A nanobody against the mRNA interferase HigB

An aspartate, flanked in sequence by a tyrosine and a leucine, puts a negative charge in the middle of a largely helical site on HigB from Desulfovibrionales. That site is the target of a 124-residue nanobody. The structures here are computed, and every verdict on binding rests on a predicted interface rather than a measurement.

Target sequence: MAGMNVLSRKTLNCYCEKYAEARGNLLAWYDLVSKKRYANHAELKKDFPSADHIGGTRYVFNIKGNNFRLIVWIRFEVGQMYVKWFGTHAEYDKIKAAEVPYDDPCH

Starting nanobody: QVQLVESGGGLVQAGGSLRLSCAASRRTFNIVAMAWFRQAPGKEREFVAKIYWAMDYTTYGDSVKGRFTISRDKGKNTVYLQMDSLKPEDTAVYYCAARKIRLDDDDDDEYDYWGQGTQVTVSS

Modelled complex:
């Protein structure tokens, strides 16, 4: 039973270090999606009702209630999730989520 | 190391209810999820329910969906299994299990810590 391929674990680890208070919540998200395959947005919303499509292949998840936002590219047809950006609600309000480039938290 | 201790098992008549508890040692902050499994004599261990520690997500085995409810109390480092509308086929040893937080390989249903089990017997 293959789940979504989440790229990359290194990126997630660096966000966990940057936002220690959200580490458990972000890694719970990873654990769930890495063990379950989603064919489309409707299937994803069954597990993540607050997940939203924000344009193109970009989706946003709420992490730790409404305190954090995670922006992910999702290619459902090949089962890939690419982590683009993670930050606080306040930081999210200051970016253009549909256009934000890959945020490299490891540097 | 996390130690898990189940309690609340016993004998109950069909249609009755039981609530199982699984107390975890004080190191639950490294746990991503907790689960209940059960095993009847001569049968394979069966998944019952899973709950994520840091997010509001639960799953249930098909045979118990709608009758059993998993919950947790983070303050007490405890998970619960409320078992309603019990049937004789629910008779089994129930085990609590915990999965560590990690970013490793995606091995399905691997749990790092297991309790010793508590017996549930449902009479007809």
């Amino acid at each position: 039973m293959a789940g979504m391929n989440v790229l990359s674990r290194k990126t997630l680890n660096c966000y966990c270090e940057k936002y220690a208070e959200a580490r458990g919540n972000l890694l719970a998200w990873y654990d769930l999606v890495s063990k379950k395959r989603y064919a489309n947005h409707a299937e994803l919303k069954k597990d993540f009702p607050s997940a939203d499509h924000i344009g193109g292949t970009r989706y946003v998840f709420n992490i730790k209630g409404n305190n954090f936002r995670l922006i992910v590219w999702i290619r459902f047809e090949v089962g890939q999730m690419y982590v683009k950006w993670f930050g606080t609600h306040a930081e999210y309000d200051k970016i253009k989520a549909a256009e934000v480039p890959y945020d490299d938290p490891c540097h | 190391q996390v130690q898990l201790v189940e309690s609340g098992g016993g004998l109950v008549q069909a249609g009755g209810s039981l609530r199982l508890s699984c107390a975890a040692s004080r190191r639950t902050f490294n746990i991503v999820a907790m689960a209940w499994f059960r095993q009847a004599p001569g049968k394979e261990r069966e998944f019952v329910a899973k709950i994520y520690w840091a997010m509001d997500y639960t799953t249930y085995g098909d045979s118990v969906k709608g009758r059993f409810t998993i919950s947790r109390d983070k303050g007490k480092n405890t998970v619960y299994l409320q078992m309603d509308s019990l049937k004789p086929e629910d008779t089994a040893v129930y085990y609590c299990a915990a999965r560590k937080i990690r970013l490793d390989d995606d091995d399905d249903d691997e749990y790092d810590y297991w309790g010793q089990g508590t017996q549930v017997t449902v009479s007809s």

Residues are numbered sequentially along each chain, without an antibody scheme. Every mutation is in the binder and is made on the running best.

Round 1. Y52H and D106F come together. Binder Tyr52, in CDR2, lies against target Ala28, Asp31 and Leu32 and hydrogen-bonds to Asp31, while Asp106, in CDR3, only grazes target Lys35. In this variant, predicted recognition of the target is far poorer than in the starting design. No reliable pose emerges. Histidine may be too short to do the tyrosine's job, but the phenylalanine could also be responsible.

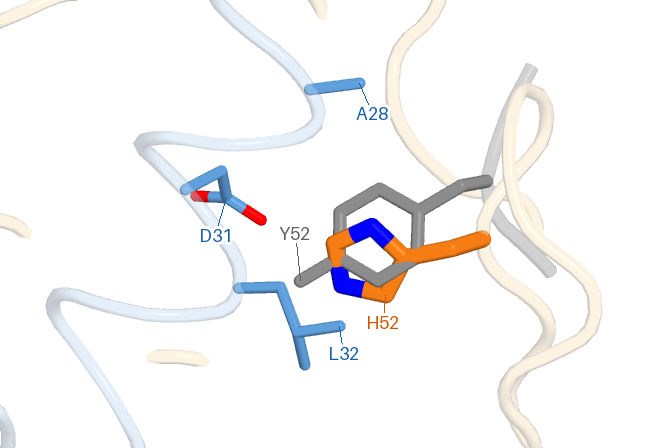
Y52H beside target Ala28, Asp31 and Leu32, with the old side chain gray, the new one orange and the target's residues blue. Each close-up shows one of several predicted models, with close polar atoms joined by dashes; the text goes by what most predictions agree on, which may be fewer bonds.

Round 2. V32M is paired with R99D. Binder Val32, in CDR1, rests on target Ala28 and Asp31; Arg99, in CDR3, forms a salt bridge with Asp31 and sits near the like charge of target Lys35. What the pair does, basically, is reduce predicted binding. The model cannot place the binder with confidence. An acid facing Asp31 is the natural suspect, though the longer methionine is not tested separately.

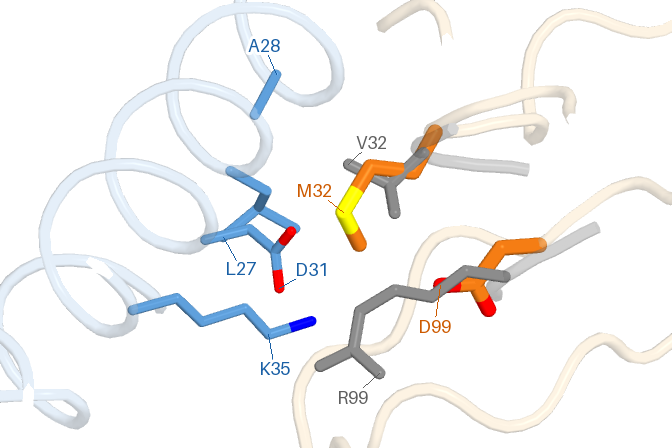
V32M and R99D with target Leu27, Ala28, Asp31 and Lys35.

Round 3. D108W replaces a CDR3 aspartate that just brushes target Lys35. Checked in silico, it looks like a large downgrade, with no dependable pose. So light an original contact hardly explains this; perhaps the loop cannot accommodate a bulky indole.

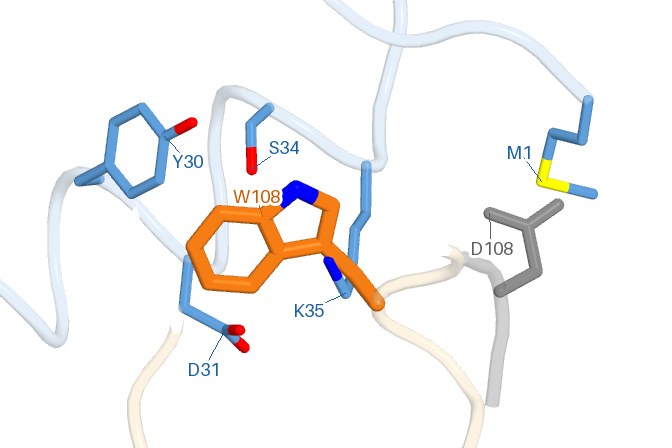
D108W laid onto the earlier pose, with target Met1, Tyr30, Asp31, Ser34 and Lys35.

Round 4. M55L comes with D107S. Binder Met55, in CDR2, contacts target Ala28 and Phe48, and Asp107, in CDR3, has no consistent partner. Think of this pair as a predicted upgrade; it becomes the running best. Leu55 keeps both contacts and adds target Leu32, while Ser107 skims target Ala2 and Lys35. Binder Tyr52 gains a hydrogen bond to the Leu32 backbone and binder Asp109 settles against Lys35, although binder Ala54 leaves target Gly24 and binder Tyr57 loses its hydrogen bond to target Asp47. A branched aliphatic side chain plausibly suits this nonpolar patch, but the credit cannot be divided between the mutations.

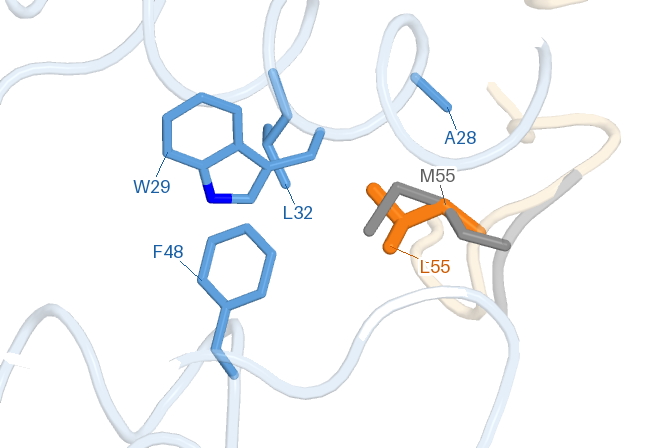
M55L among target Ala28, Trp29, Leu32 and Phe48.

Round 5. L103D changes a CDR3 leucine that nestles among target Arg9, Leu12, Asn13, Leu27 and Tyr30. The predicted effect is unfavorable for binding. Asp103 gives up that packing for a salt bridge with target Arg23. The backbones of binder Arg102 and Asp104 now hydrogen-bond to Arg9, but Asp104 loses its backbone bond to Tyr30 and binder Asp105 its salt bridge with Arg9. The new ion pair apparently cannot repay the loss of a well-buried leucine.

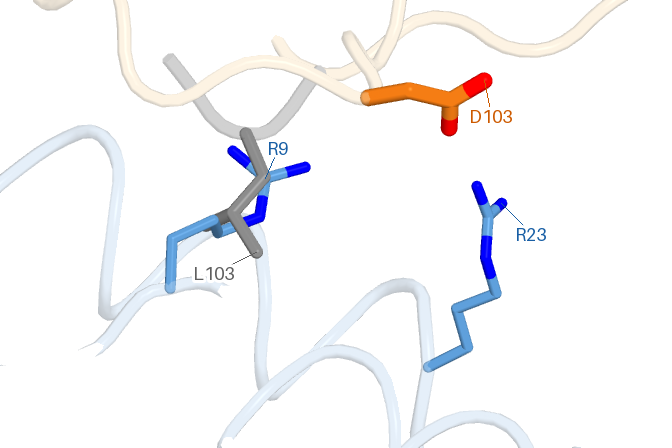
L103D with target Arg9 and Arg23, the old binder laid onto the new pose.

Round 6. I101L alters a CDR3 isoleucine that leans on target Leu27. The takeaway is that predicted binding improves, and the mutation is carried forward. Leu101 keeps Leu27 and also reaches target Gly24. Moving the branch one carbon outward probably lets it cover the helix surface that glycine, having no side chain, leaves open.

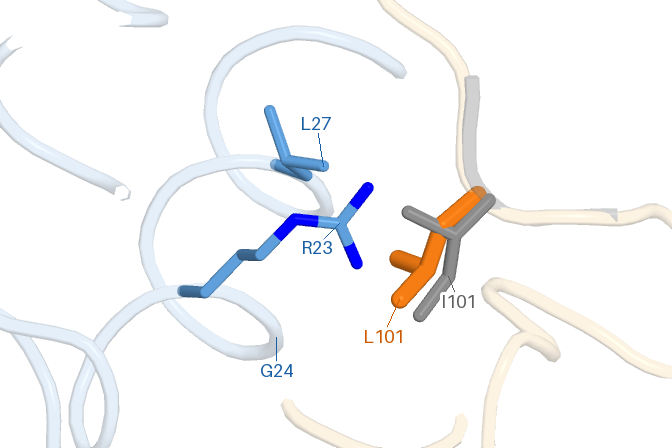
I101L beside target Arg23, Gly24 and Leu27.

Round 7. L101H and D108S are tried together. Binder Leu101 covers target Gly24 and Leu27, and Asp108 lightly touches target Lys35. Modelled recognition of the target is poorer than in the running best. His101 holds Leu27 but loses Gly24, while Ser108 stays as peripheral as the aspartate. A flat, polar ring may fit this spot less well than leucine, though the serine could contribute.

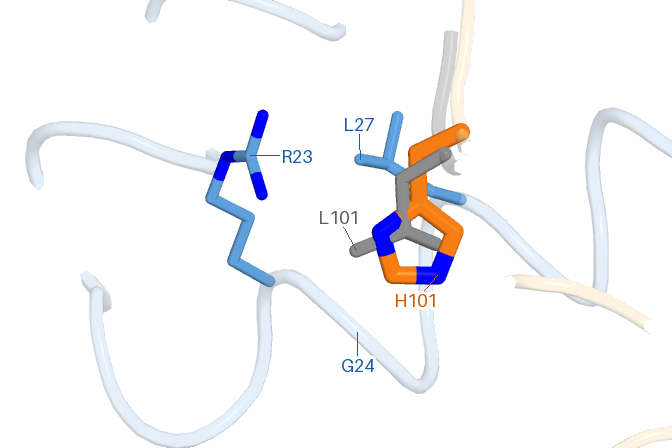
L101H beside target Arg23, Gly24 and Leu27.

Round 8. L103N returns to the binder leucine lodged among target Arg9, Leu12, Asn13, Leu27 and Tyr30, whose backbone also hydrogen-bonds to Arg9. What it does is sharply reduce predicted binding. Asn103 hydrogen-bonds to target Arg23 and, through the backbone, to Asn13, but the packing is gone. Binder Arg102 and Asp104 again make backbone bonds to Arg9, and binder Lys50 loses a salt bridge with target Asp31. Since a neutral amide fares badly as well as an acid, the likely common cause is lost hydrophobic contact.

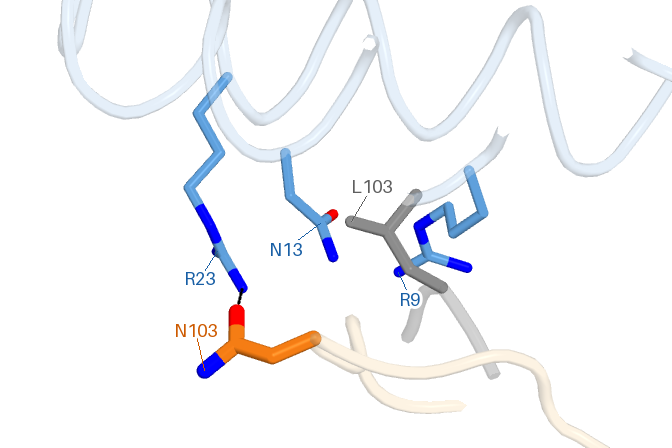
L103N with target Arg9, Asn13 and Arg23, the old binder laid onto the new pose.

Round 9. Y52P replaces the binder tyrosine that lies on target Asp31 and Leu32, hydrogen-bonding to the former and to the backbone of the latter. In silico, this looks like a major downgrade, and the complex has no trustworthy pose. Proline offers neither the aromatic face nor the hydroxyl, and it may also distort CDR2.

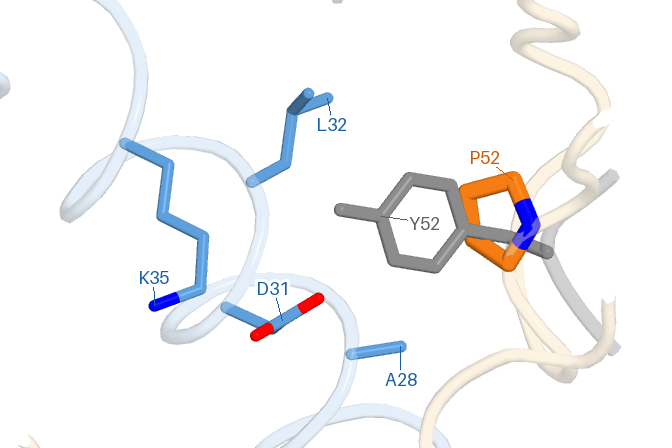
Y52P with target Ala28, Asp31, Leu32 and Lys35.

Round 10. L55Y puts an aromatic ring where binder Leu55 meets target Ala28, Leu32 and Phe48. Think of it as a steep downgrade to predicted binding. The binder finds no convincing placement. This patch accepts methionine and leucine, so tyrosine is probably too long and rigid, or its hydroxyl too polar.

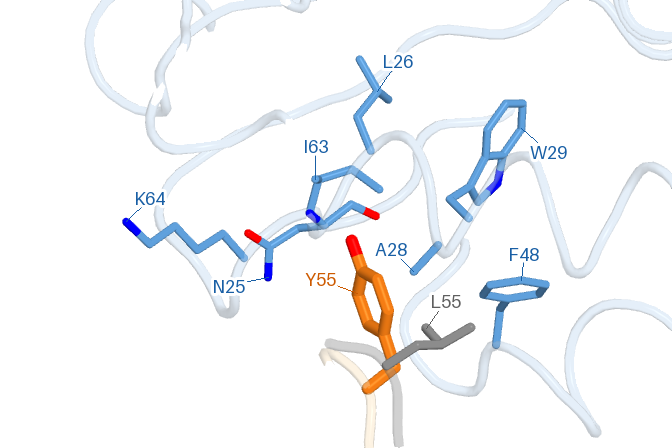
L55Y laid onto the earlier pose, with target residues including Asn25, Ala28, Trp29 and Phe48.

Round 11. Y52D is combined with A54T. Binder Tyr52 packs and hydrogen-bonds at target Asp31 and Leu32, and Ala54 sits against target Asn25. The computed effect is strongly unfavorable, leaving no credible pose. Aspartate removes the ring and brings a like charge toward Asp31, while threonine adds bulk close to the helix. Either could be enough.

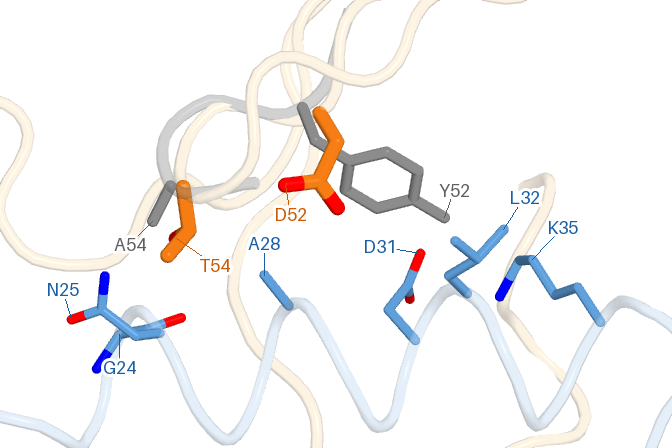
Y52D and A54T laid onto the earlier pose, with target Gly24, Asn25, Ala28, Asp31, Leu32 and Lys35.

Round 12. V32E changes the binder valine resting on target Ala28 and Asp31. Here the takeaway is that predicted binding deteriorates badly. The pose becomes uncertain, presumably because a compact nonpolar contact gives way to a longer side chain carrying a negative charge next to Asp31.

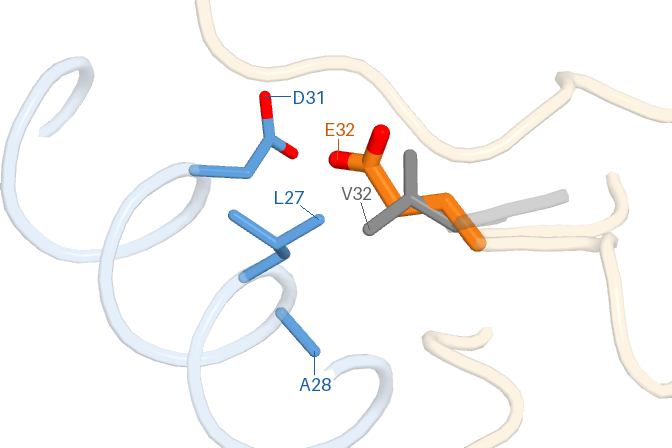
V32E beside target Leu27, Ala28 and Asp31.

Round 13. K50N and Y57F both fall in CDR2. Binder Lys50 makes a salt bridge with target Asp31; Tyr57 lies on target Leu32 and Asp47 and hydrogen-bonds to target Lys36. Predicted recognition is far poorer than in the running best. Asn50 has no lasting contact, and Phe57 keeps the packing but not the hydrogen bond. Binder Tyr52 loses its bond to the Leu32 backbone, and binder Leu55 and Leu101 slip off target Phe48 and Gly24 respectively; a new salt bridge from binder Asp109 to target Lys35 does not compensate. The lost polar contacts may help hold the interface in register, though their shares are unknown.

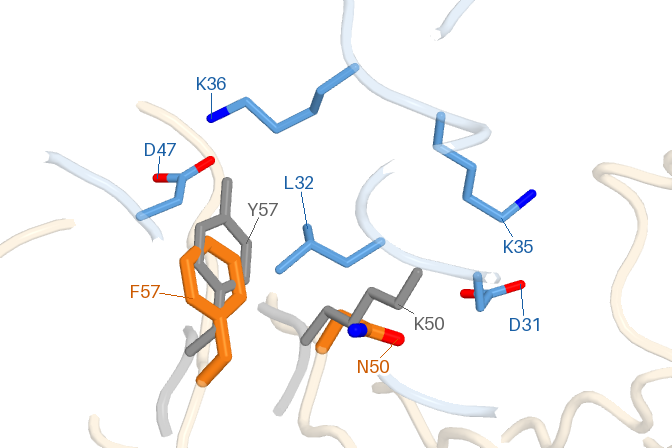
K50N and Y57F with target Asp31, Leu32, Lys35, Lys36 and Asp47.

Round 14. D108K reverses the charge of the binder aspartate at the fringe of target Lys35. What this does, basically, is boost predicted binding, and it joins the running best. Lys108 still only grazes Lys35, while binder Tyr52 regains contact with target Ala28. The contacts do not really explain the gain. A flexible cation might settle this acid-rich loop in a way that tryptophan or serine would not.

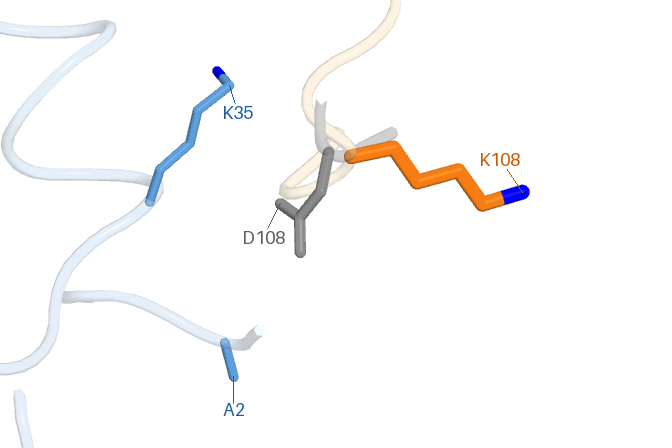
D108K near target Ala2 and Lys35.

Round 15. K50R and R99K exchange the identities of binder Lys50 and Arg99, both salt-bridged to target Asp31, with Arg99 also near target Lys35. Checked computationally, the swap looks like a severe downgrade, with no well-defined pose. Both charges are preserved, so reach and hydrogen-bond geometry seem to matter at one position or both.

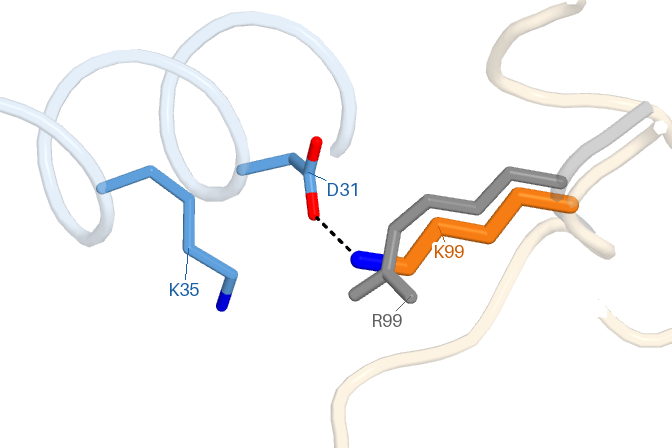
R99K with target Asp31 and Lys35.

Round 16. V32A accompanies L55P. Binder Val32 touches target Ala28 and Asp31, and Leu55 touches target Ala28, Leu32 and Phe48. Think of the pair as a large predicted downgrade. No pose can be trusted. Both mutations remove nonpolar surface around Ala28, and proline also constrains the backbone, so either may be at fault.

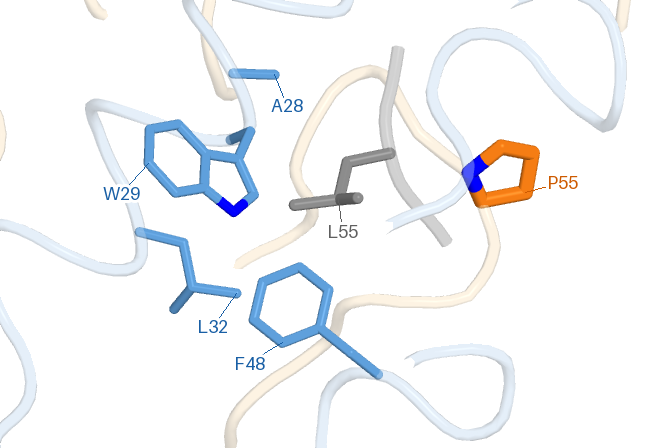
L55P laid onto the earlier pose, with target Ala28, Trp29, Leu32 and Phe48.

Round 17. Y57W goes in with D104Y. Binder Tyr57 contacts target Leu32 and Asp47 and hydrogen-bonds to target Lys36; Asp104 makes a backbone hydrogen bond with target Tyr30. The modelled effect is highly unfavorable, and the binder's position is unresolved. Tryptophan lacks the hydroxyl and needs more room, while a ring at 104 might disturb the loop beside binder Leu103.

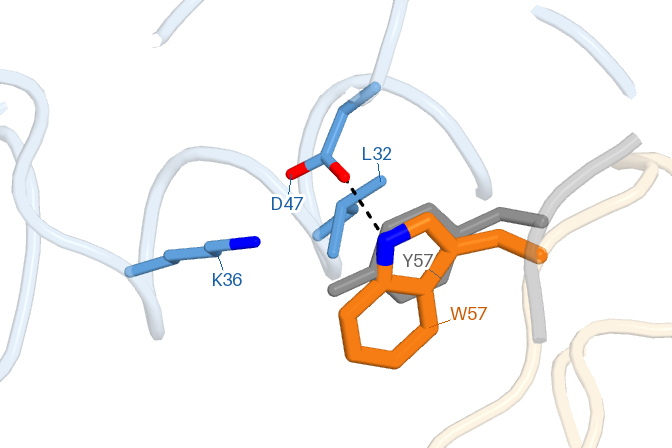
Y57W with target Leu32, Lys36 and Asp47.

Round 18. A54H is made with Y57R. Binder Ala54 sits against target Asn25 with a backbone hydrogen bond to it, and Tyr57 spans target Leu32, Lys36 and Asp47. The takeaway is that predicted binding deteriorates greatly, again without a reliable pose. Histidine may crowd Asn25, and arginine, though it could pair with Asp47, would bring a like charge toward Lys36.

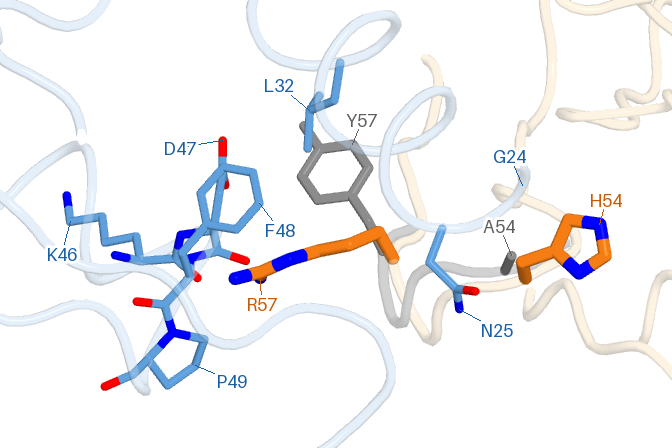
A54H and Y57R laid onto the earlier pose, with target residues including Gly24, Asn25, Leu32, Asp47 and Phe48.

The best design overall comes from round 14 and carries M55L, I101L, D107S and D108K. Its interface is confidently modelled, and its predicted binding is far better than that of the start.

Final nanobody: QVQLVESGGGLVQAGGSLRLSCAASRRTFNIVAMAWFRQAPGKEREFVAKIYWALDYTTYGDSVKGRFTISRDKGKNTVYLQMDSLKPEDTAVYYCAARKLRLDDDSKDEYDYWGQGTQVTVSS

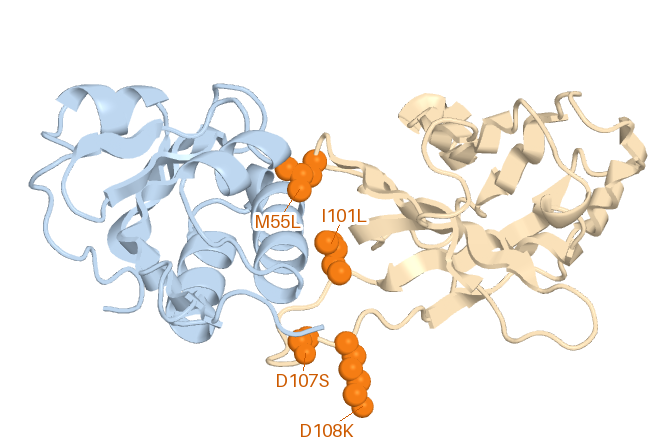
The final complex, with the target pale blue, the binder pale orange and the side chains that differ from the start as orange spheres.

The predictions favor a binder that surrounds target Asp31 with salt bridges from Lys50 and Arg99, a hydrogen bond from Tyr52 and compact packing from Val32. Around that center they favor leucines: at binder 55 against target Ala28, Leu32 and Phe48, at 101 over Gly24 and Leu27, and at 103 among Arg9, Leu12, Asn13, Leu27 and Tyr30. A small residue at binder 54 and a tyrosine at 57 also appear preferred, although these were only changed in pairs. At the edge, the best design has serine at 107, and lysine is favored at 108.

The predictions argue against acids facing target Asp31, large aromatics at binder 55 or 108, proline in place of Tyr52, and swapping the binder's Lys50 and Arg99. They also disfavor trading the packing of binder Leu103 for polar contacts, even when a new salt bridge is on offer.